The starting design is a helical minibinder of 87 residues that rests its second and third helices against the strands of the thioesterase PaaD. Nothing here was tested at the bench: the structures and all effects on binding are computed predictions.

Target sequence: MTVDASAECRIAREMFEADTASQALGIQILELDPGHAVASMVVSETMVNGHGITHGGFVFTLADTAFAMACNGYDLPAVAARADIRFLASTRLGDTLVAEAVERARYGRNGLYDVTVRRGDDVIAEFRGDSRALPRP

Starting design: GLYETLLLQRAGLQERLDELRRQRAEEGSSEELETEIEIAEFLLAGANQAIAALEAGDEDYDAEFVAADIHKYMKKEGILPEQLKNQ

Predicted starting complex, target first:
């Protein structure tokens, strides 16, 4: 079943439209639903070290963007409260990386999210984040 | 009431976590098992926060939403305490 994401997830959509940092990295949002998001990025020349290997900070930024979209896909804005990443494989110039954020649990204003970053079928990083929804005005 | 509900939920979440940790110790880890453990730990922290808030008289903490979210998890996982199945 296909859902029109532009009619849902207004907060996340507006945040991404204003997110010049993520857009400058070429990050694209491929799927967006409450508690779920998929983002992609192609590793560019500005992201690699002298051996052509992606600096981990850019992998973290891709995962963090997917996480931010997923937790902001509800009716209240949310901020990150904790994040960590495990790097499982290196990536290189020209690789297409896809991050999928999935909500694992929530209680009250707190959410738990996993983000898996892949190059094709290979998992290259695992990210975990805690979100906190801002109180209603 | 809500306080007693959260106490029962906390006990059930602790039992769930103990069982998952025993499983890891006996059968080894897996990505799925580690995810189940982290979810249980996350929700147990939620139950503890809500209980502490009620004990402190913190009327701004939304303990009812926390209990509702934990209830949904426990029902889905088949670990809802017997005392809560009729409520």
């Amino acid at each position: 079943m296909t859902v029109d994401a532009s009619a849902e997830c207004r907060i996340a959509r507006e945040m991404f439209e204003a997110d010049t940092a993520s857009q400058a990295l070429g990050i694209q949002i491929l799927e967006l639903d409450p508690g779920h998001a998929v983002a992609s990025m192609v590793v560019s020349e500005t992201m690699v070290n002298g051996h052509g290997i992606t600096h981990g900070g850019f992998v973290f930024t891709l995962a963090d963007t997917a996480f931010a979209m997923a937790c902001n896909g509800y009716d209240l804005p949310a901020v990150a409260a904790r994040a960590d990443i495990r790097f499982l494989a290196s990536t290189r110039l020209g690789d297409t990386l896809v991050a999928e954020a999935v909500e694992r649990a929530r209680y009250g204003r707190n959410g738990l999210y996993d983000v898996t970053v892949r190059r094709g079928d290979d998992v290259i990083a695992e990210f975990r984040g805690d979100s906190r929804a801002l109180p209603r005005p | 009431g809500l306080y007693e509900t959260l106490l029962l939920q906390r006990a059930g979440l602790q039992e769930r976590l103990d069982e998952l940790r025993r499983q890891r110790a006996e059968e080894g880890s897996s990505e799925e098992l580690e995810t189940e453990i982290e979810i249980a730990e996350f929700l147990l922290a939620g139950a503890n926060q809500a209980i502490a808030a009620l004990e402190a008289g913190d009327e701004d903490y939304d303990a009812e939403f926390v209990a509702a979210d934990i209830h949904k998890y426990m029902k889905k996982e088949g670990i809802l305490p017997e005392q809560l199945k009729n409520q």

On the binder's helix 2, Phe42 lies across the target segment from Ala105 to Leu112, while Thr35 and Ile39 lean on target Arg104. Binder Leu43 and Gln49, together with Val66 and Asp69 of helix 3, gather around target Tyr107. Each design is made from the running best and compared with it.

## Design 1: Leu43Met

Binder Leu43, on helix 2, touches target Ala105 and Tyr107. Swapping it for methionine is predicted to be deleterious, and leucine stays. The variant has no reliable placement on the target; perhaps a flexible, unbranched chain fills this space less well.

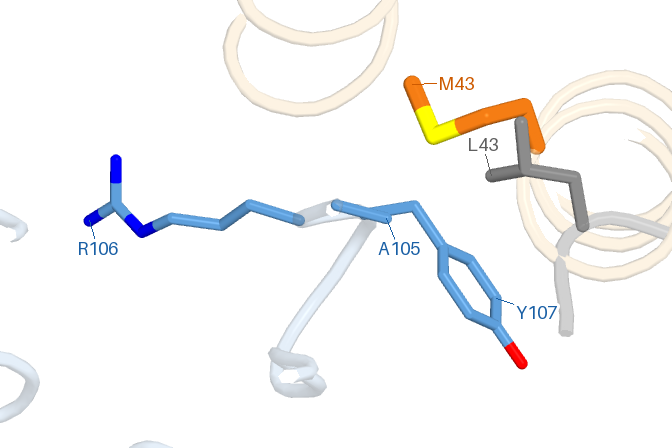
Leu43Met beside target Ala105, Arg106 and Tyr107, with the old side chain gray, the new one orange and target residues blue. In every panel, a dashed line is a polar contact in that particular model; the description keeps to bonds found in a majority of the models.

## Design 2: Glu31Gly and Glu38Ala

Two acids leave helix 2 together. Glu31 sits near the like charge of target Glu126, while Glu38 forms salt bridges with target Arg82 and Arg128 and rests against Leu112.

The design is far superior by the score and becomes the running best. Gly31 makes no lasting contact, and Ala38 only grazes Leu112 and Arg128. Relief of charge repulsion may outweigh the lost salt bridges, though this comparison cannot divide the credit between the swaps.

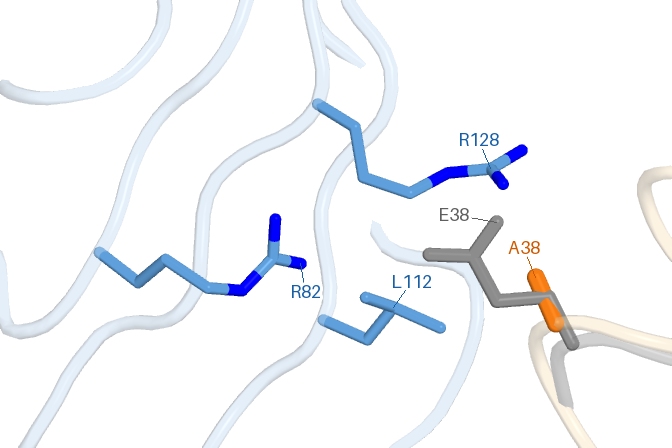
Glu38Ala with target Arg82, Leu112 and Arg128.

## Design 3: Asp69Asn

Asp69, on helix 3, lies against target Arg106 and Tyr107 and hydrogen-bonds to the backbone of Gly108, a loop residue. Its amide counterpart, asparagine, is predicted to be strongly deleterious and is dropped. No dependable pose emerges. Turning an acceptor oxygen into a donor group may upset the backbone bond.

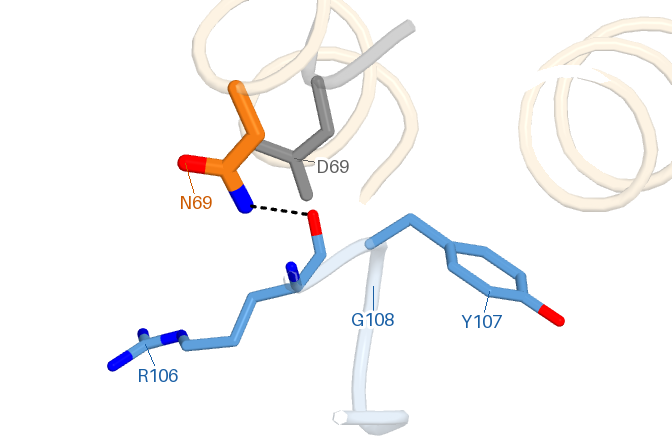
Asp69Asn with target Arg106, Tyr107 and Gly108.

## Design 4: Thr35Tyr

Tyrosine replaces Thr35, a small helix 2 residue that meets target Arg104. By the score the result is far inferior, so threonine remains. The model cannot place this binder with confidence, possibly because the ring needs more room than the helix leaves above the strands.

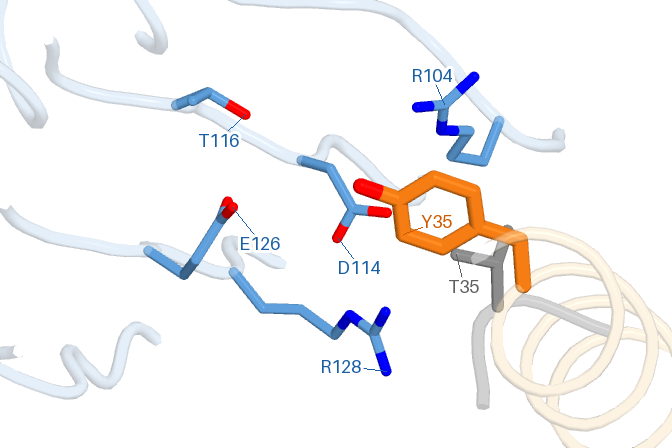
Thr35Tyr among target Arg104, Asp114, Thr116, Glu126 and Arg128.

## Design 5: Asp69Ser

This swap shortens Asp69, the binder's link to target Arg106, Tyr107 and Gly108, and removes its charge. It is predicted to be neutral, and the running best keeps aspartate. Ser69 loses touch with Arg106 but retains the Tyr107 contact and the hydrogen bond to the Gly108 backbone. Set beside asparagine, this suggests that the geometry of that bond matters more than charge.

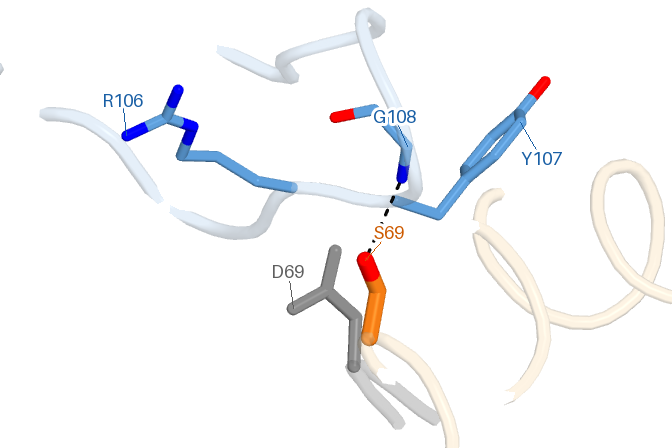
Asp69Ser with target Arg106, Tyr107 and Gly108.

## Design 6: Phe42Leu and Gly46Ile

On helix 2, leucine replaces Phe42, which covers target Ala105, Arg106, Tyr107, Asn110, Gly111 and Leu112. A turn along, isoleucine replaces Gly46, which just reaches Tyr107.

The pair is far inferior by the score and is discarded. With no trustworthy pose, the cause is open: loss of the broad ring, crowding where glycine left space, or both.

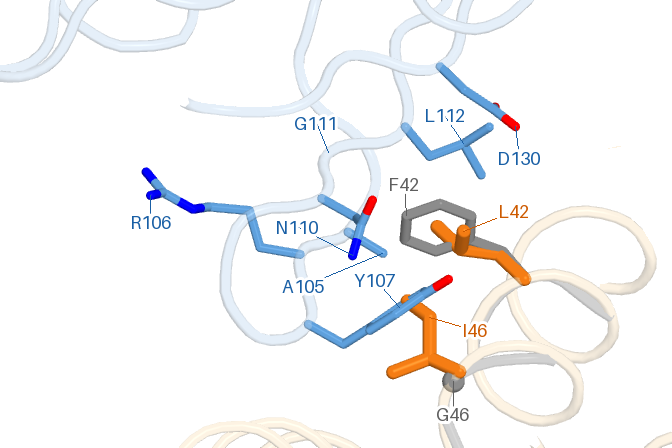
Phe42Leu and Gly46Ile, laid onto the earlier design's pose, with target Ala105 to Tyr107, Asn110 to Leu112 and Asp130.

## Design 7: Phe42Ala

Here Phe42 alone changes, its ring over the target strands cut back to a methyl group. The predicted effect is strongly deleterious, and phenylalanine is retained. The binder no longer settles into a clear position, as might be expected if the ring anchors the interface. Target Gly111 has no side chain and probably leaves a shallow hollow for it.

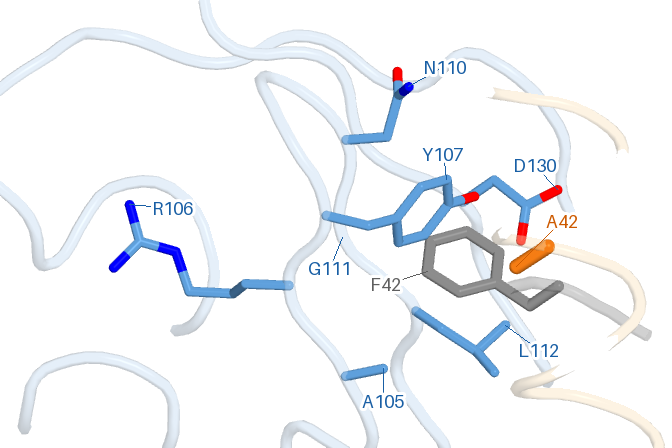
Phe42Ala with target Ala105 to Tyr107, Asn110 to Leu112 and Asp130.

## Design 8: Gly12Ala and Phe42Tyr

Gly12, on helix 1 and without steady target contact, becomes alanine, while Phe42, spanning the strands around target Gly111, gains a hydroxyl. This design is far inferior by the score, and neither swap is kept. Its placement is uncertain. Burying a hydroxyl without a partner could be costly, but an effect of Ala12 on the binder's fold cannot be excluded.

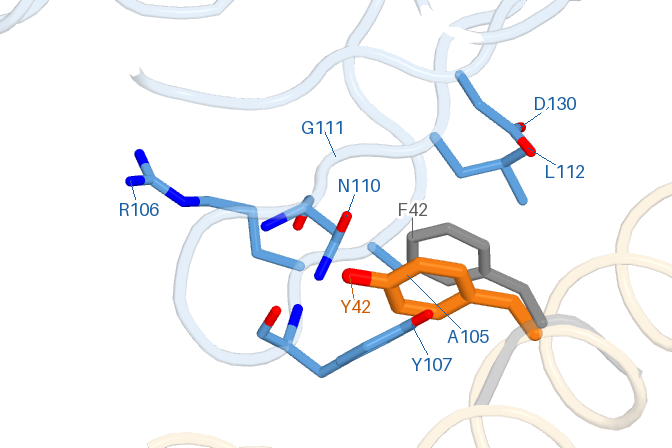
Phe42Tyr, laid onto the earlier design's pose, with target Ala105 to Tyr107, Asn110 to Leu112 and Asp130.

## Design 9: Phe65Glu

Phe65, on helix 3, only brushes target Gly108. Glutamate in its place is predicted to be beneficial and joins the running best. Glu65 makes fuller contact with Gly108. A flexible polar chain may suit this edge of the interface better than a little-used hydrophobic ring, although no salt bridge appears.

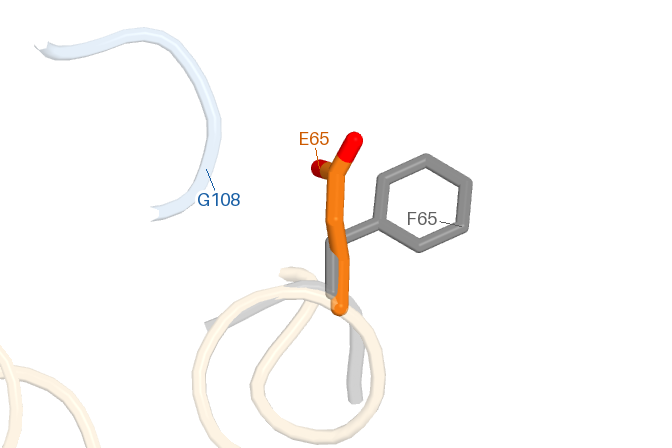
Phe65Glu beside target Gly108.

## Design 10: Ile39Pro

Proline takes the place of Ile39, which rests on target Arg104 from within helix 2. The design is inferior by the score and is set aside. Pro39 still meets Arg104, so the contacts do not explain the drop. Proline lacks a backbone amide hydrogen and may strain the helix.

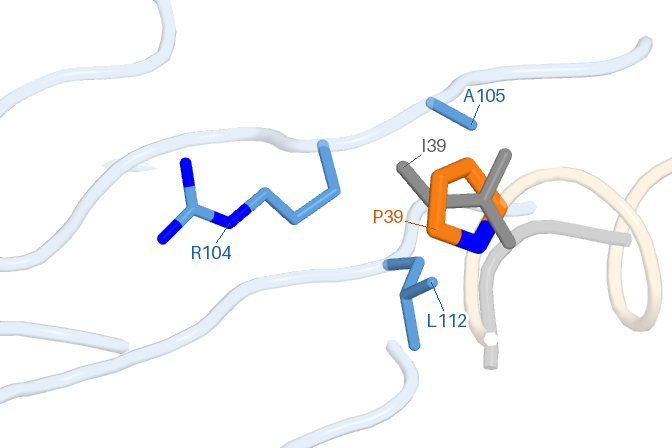
Ile39Pro with target Arg104, Ala105 and Leu112.

## Design 11: Gln49Met and Val66Phe

Both swaps border target Tyr107: Gln49 touches it and hydrogen-bonds to it from helix 2, and Val66 presses on it from helix 3. Together, methionine and phenylalanine are predicted to be strongly deleterious, leaving the running best unchanged. No convincing complex is modelled. The larger ring may crowd Tyr107, but its effect cannot be separated from that of Met49.

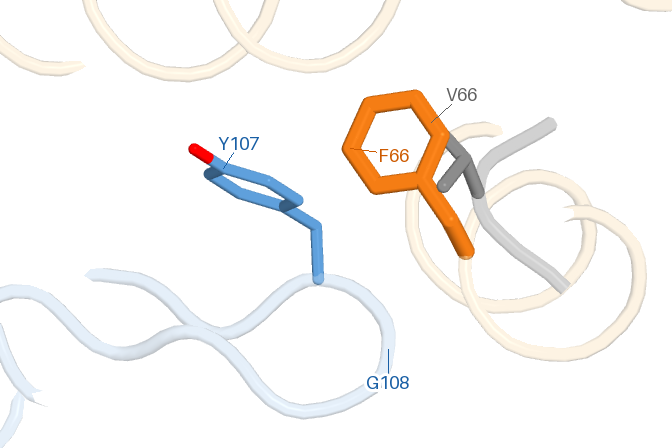
Val66Phe with target Tyr107 and Gly108.

## Design 12: Ile39Tyr

Ile39, the branched neighbor of target Arg104, now gives way to tyrosine. The score marks this design as far inferior, and isoleucine stays. The pose is too uncertain to read, but the ring is plausibly too bulky. Taken with proline, this points to a moderately sized side chain that leaves the helix intact.

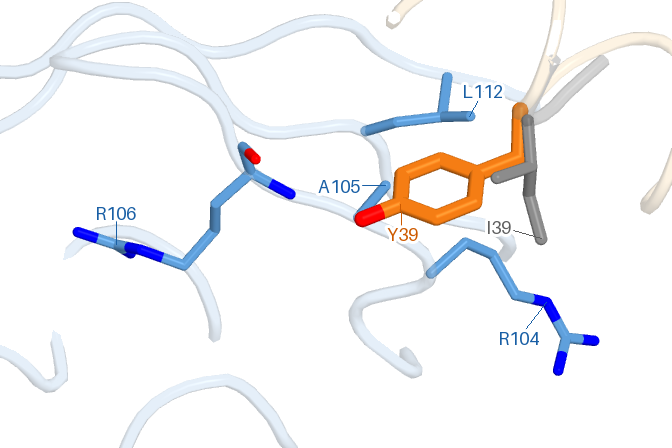
Ile39Tyr, laid onto the earlier design's pose, with target Arg104, Ala105, Arg106 and Leu112.

## Design 13: Gln49Glu

Binder Gln49, which lies against target Tyr107 and hydrogen-bonds to it, becomes an acid of similar shape. The swap is predicted to be beneficial and is carried forward. Glu49 gives up the hydrogen bond and only skims Tyr107 and Asn110, so direct contacts do not account for the gain. Longer-range attraction to this arginine-rich face is one possibility.

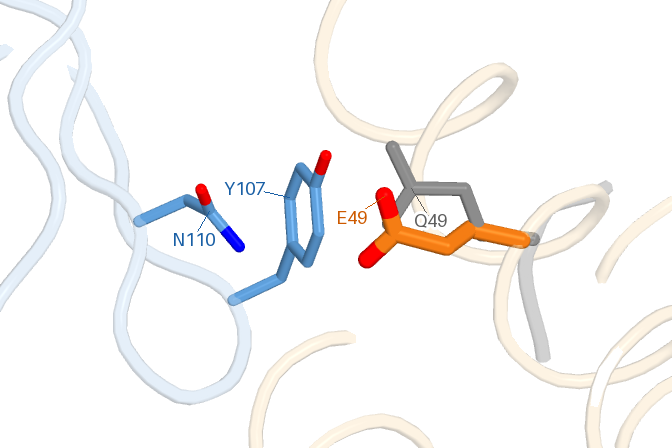
Gln49Glu with target Tyr107 and Asn110.

## Design 14: Ala38Glu

In the running best, Ala38 sits against target Arg128, and this swap restores the starting glutamate. The result is inferior by the score, so alanine remains.

Glu38 touches Leu112 and forms a salt bridge with Arg128, but it also comes close to target Asp114. Repulsion there, with the cost of shedding water, probably outweighs the bridge. This suggests that Glu38Ala supplies at least part of the gain in design 2.

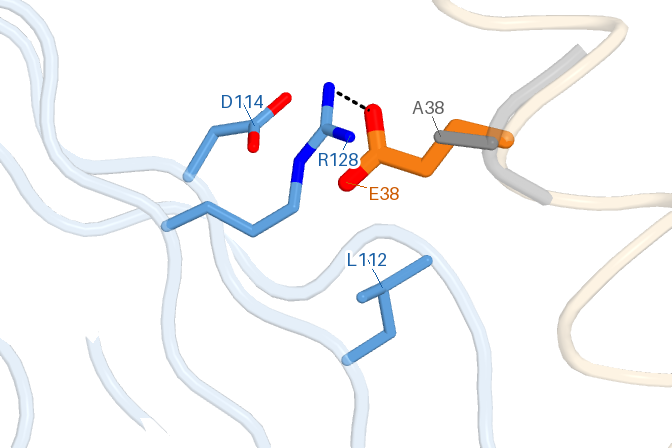
Ala38Glu with target Leu112, Asp114 and Arg128.

## Design 15: Asp69Leu

Asp69 now touches target Tyr107 and bonds to the Gly108 backbone. Leucine, similar in outline but nonpolar, is predicted to be strongly deleterious and is not adopted.

Leu69 keeps the Tyr107 contact without the hydrogen bond, while binder Leu43 parts from Tyr107 and Glu65 from Gly108. New hydrogen bonds, from binder Thr35 to target Asp114 and Arg128 and from the binder's Gly46 backbone to Tyr107, apparently fail to compensate. The bond that aspartate and serine share seems to hold helix 3 against the loop.

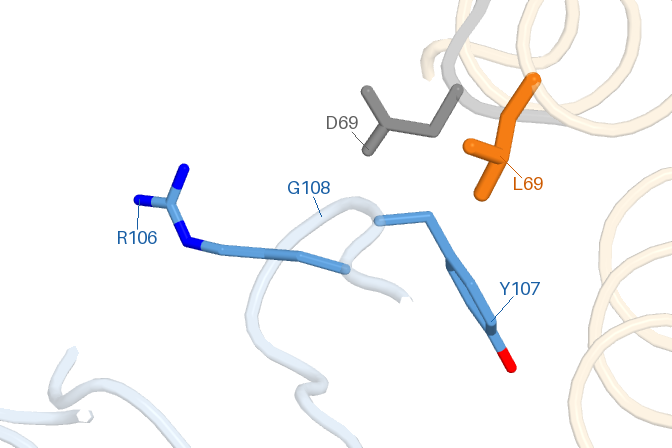
Asp69Leu with target Arg106, Tyr107 and Gly108.

## Design 16: Phe42Met

Methionine offers a flexible hydrophobic chain in place of Phe42, which bridges the target strands on either side of the Gly108 loop. By the score the design is far inferior, and the ring stays.

The pose shifts. Met42 touches target Asn110, Gly111, Leu112 and Asp130 but leaves Ala105 to Tyr107. Binder Ile39, Leu43 and Glu65 lose their respective contacts with Arg104, Tyr107 and Gly108. In exchange, binder Thr35 and the Glu34 backbone hydrogen-bond to Arg128, and Ala38 meets Leu112. Hydrophobicity alone seems insufficient; the flat ring probably sets how the helix lies.

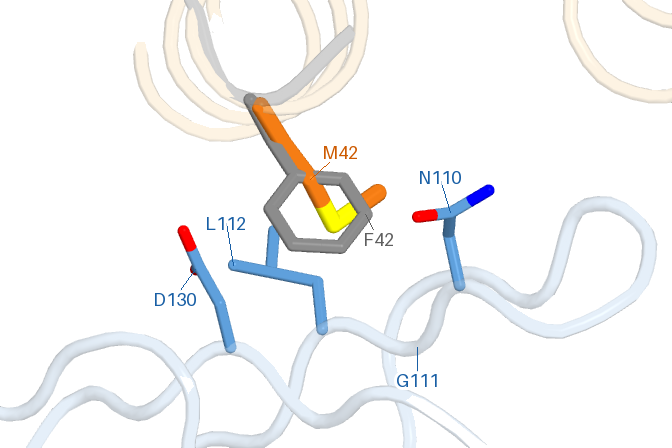
Phe42Met, with the old binder laid onto the new pose, beside target Asn110, Gly111, Leu112 and Asp130.

## Design 17: Ala45Ser

Ala45, on helix 2, has only a glancing contact with target Tyr107. Adding a hydroxyl is predicted to be neutral, and the running best keeps alanine. Ser45 touches Tyr107 just as lightly, which suggests that neither side chain adds much to the interface.

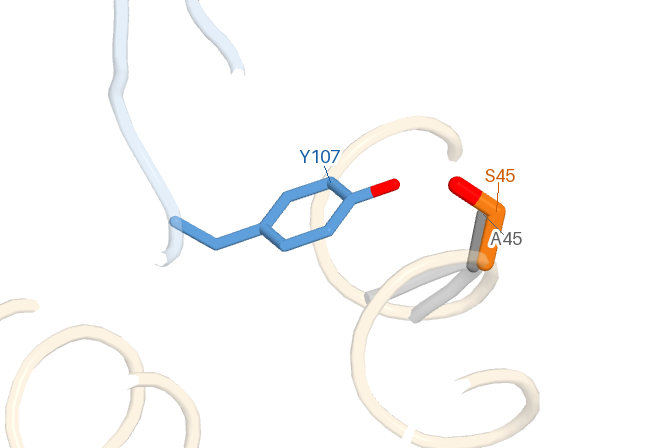
Ala45Ser beside target Tyr107.

## What the predictions favor

The best design overall carries Glu31Gly, Glu38Ala, Gln49Glu and Phe65Glu. It is far superior to the start by the score, and its interface is predicted with confidence.

Final design: GLYETLLLQRAGLQERLDELRRQRAEEGSSGELETEIAIAEFLLAGANEAIAALEAGDEDYDAEEVAADIHKYMKKEGILPEQLKNQ

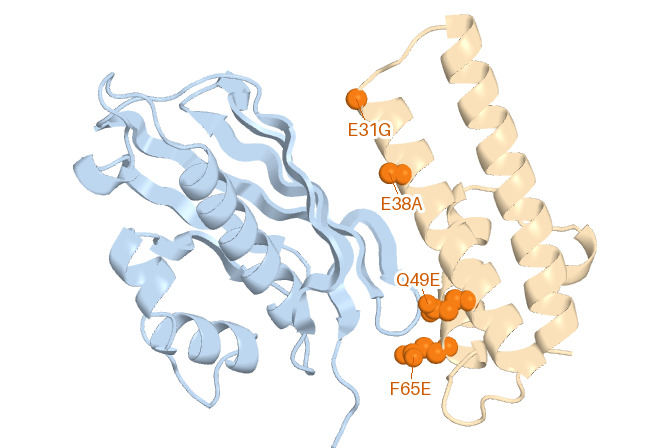
The final complex, with the target pale blue, the binder pale orange and side chains that differ from the start as orange spheres.

Against this face of PaaD, the predictions favor phenylalanine at binder position 42, spread across the strands, and a short hydrogen-bonding residue at 69 that reaches the target's Gly108 backbone. Aspartate or serine serves there, whereas asparagine and leucine do not. Around these anchors they favor modest side chains: Thr35 and Ile39 on target Arg104, Ala38 on Arg128, and Leu43 and Val66 on Tyr107. At the margins, glutamate is preferred at binder positions 49 and 65.

They disfavor replacing the ring at 42, tyrosine at 35 or 39, proline at 39 and methionine at 43. Acids are also best kept away from target Asp114, and possibly Glu126, even where a neighboring arginine offers a salt bridge.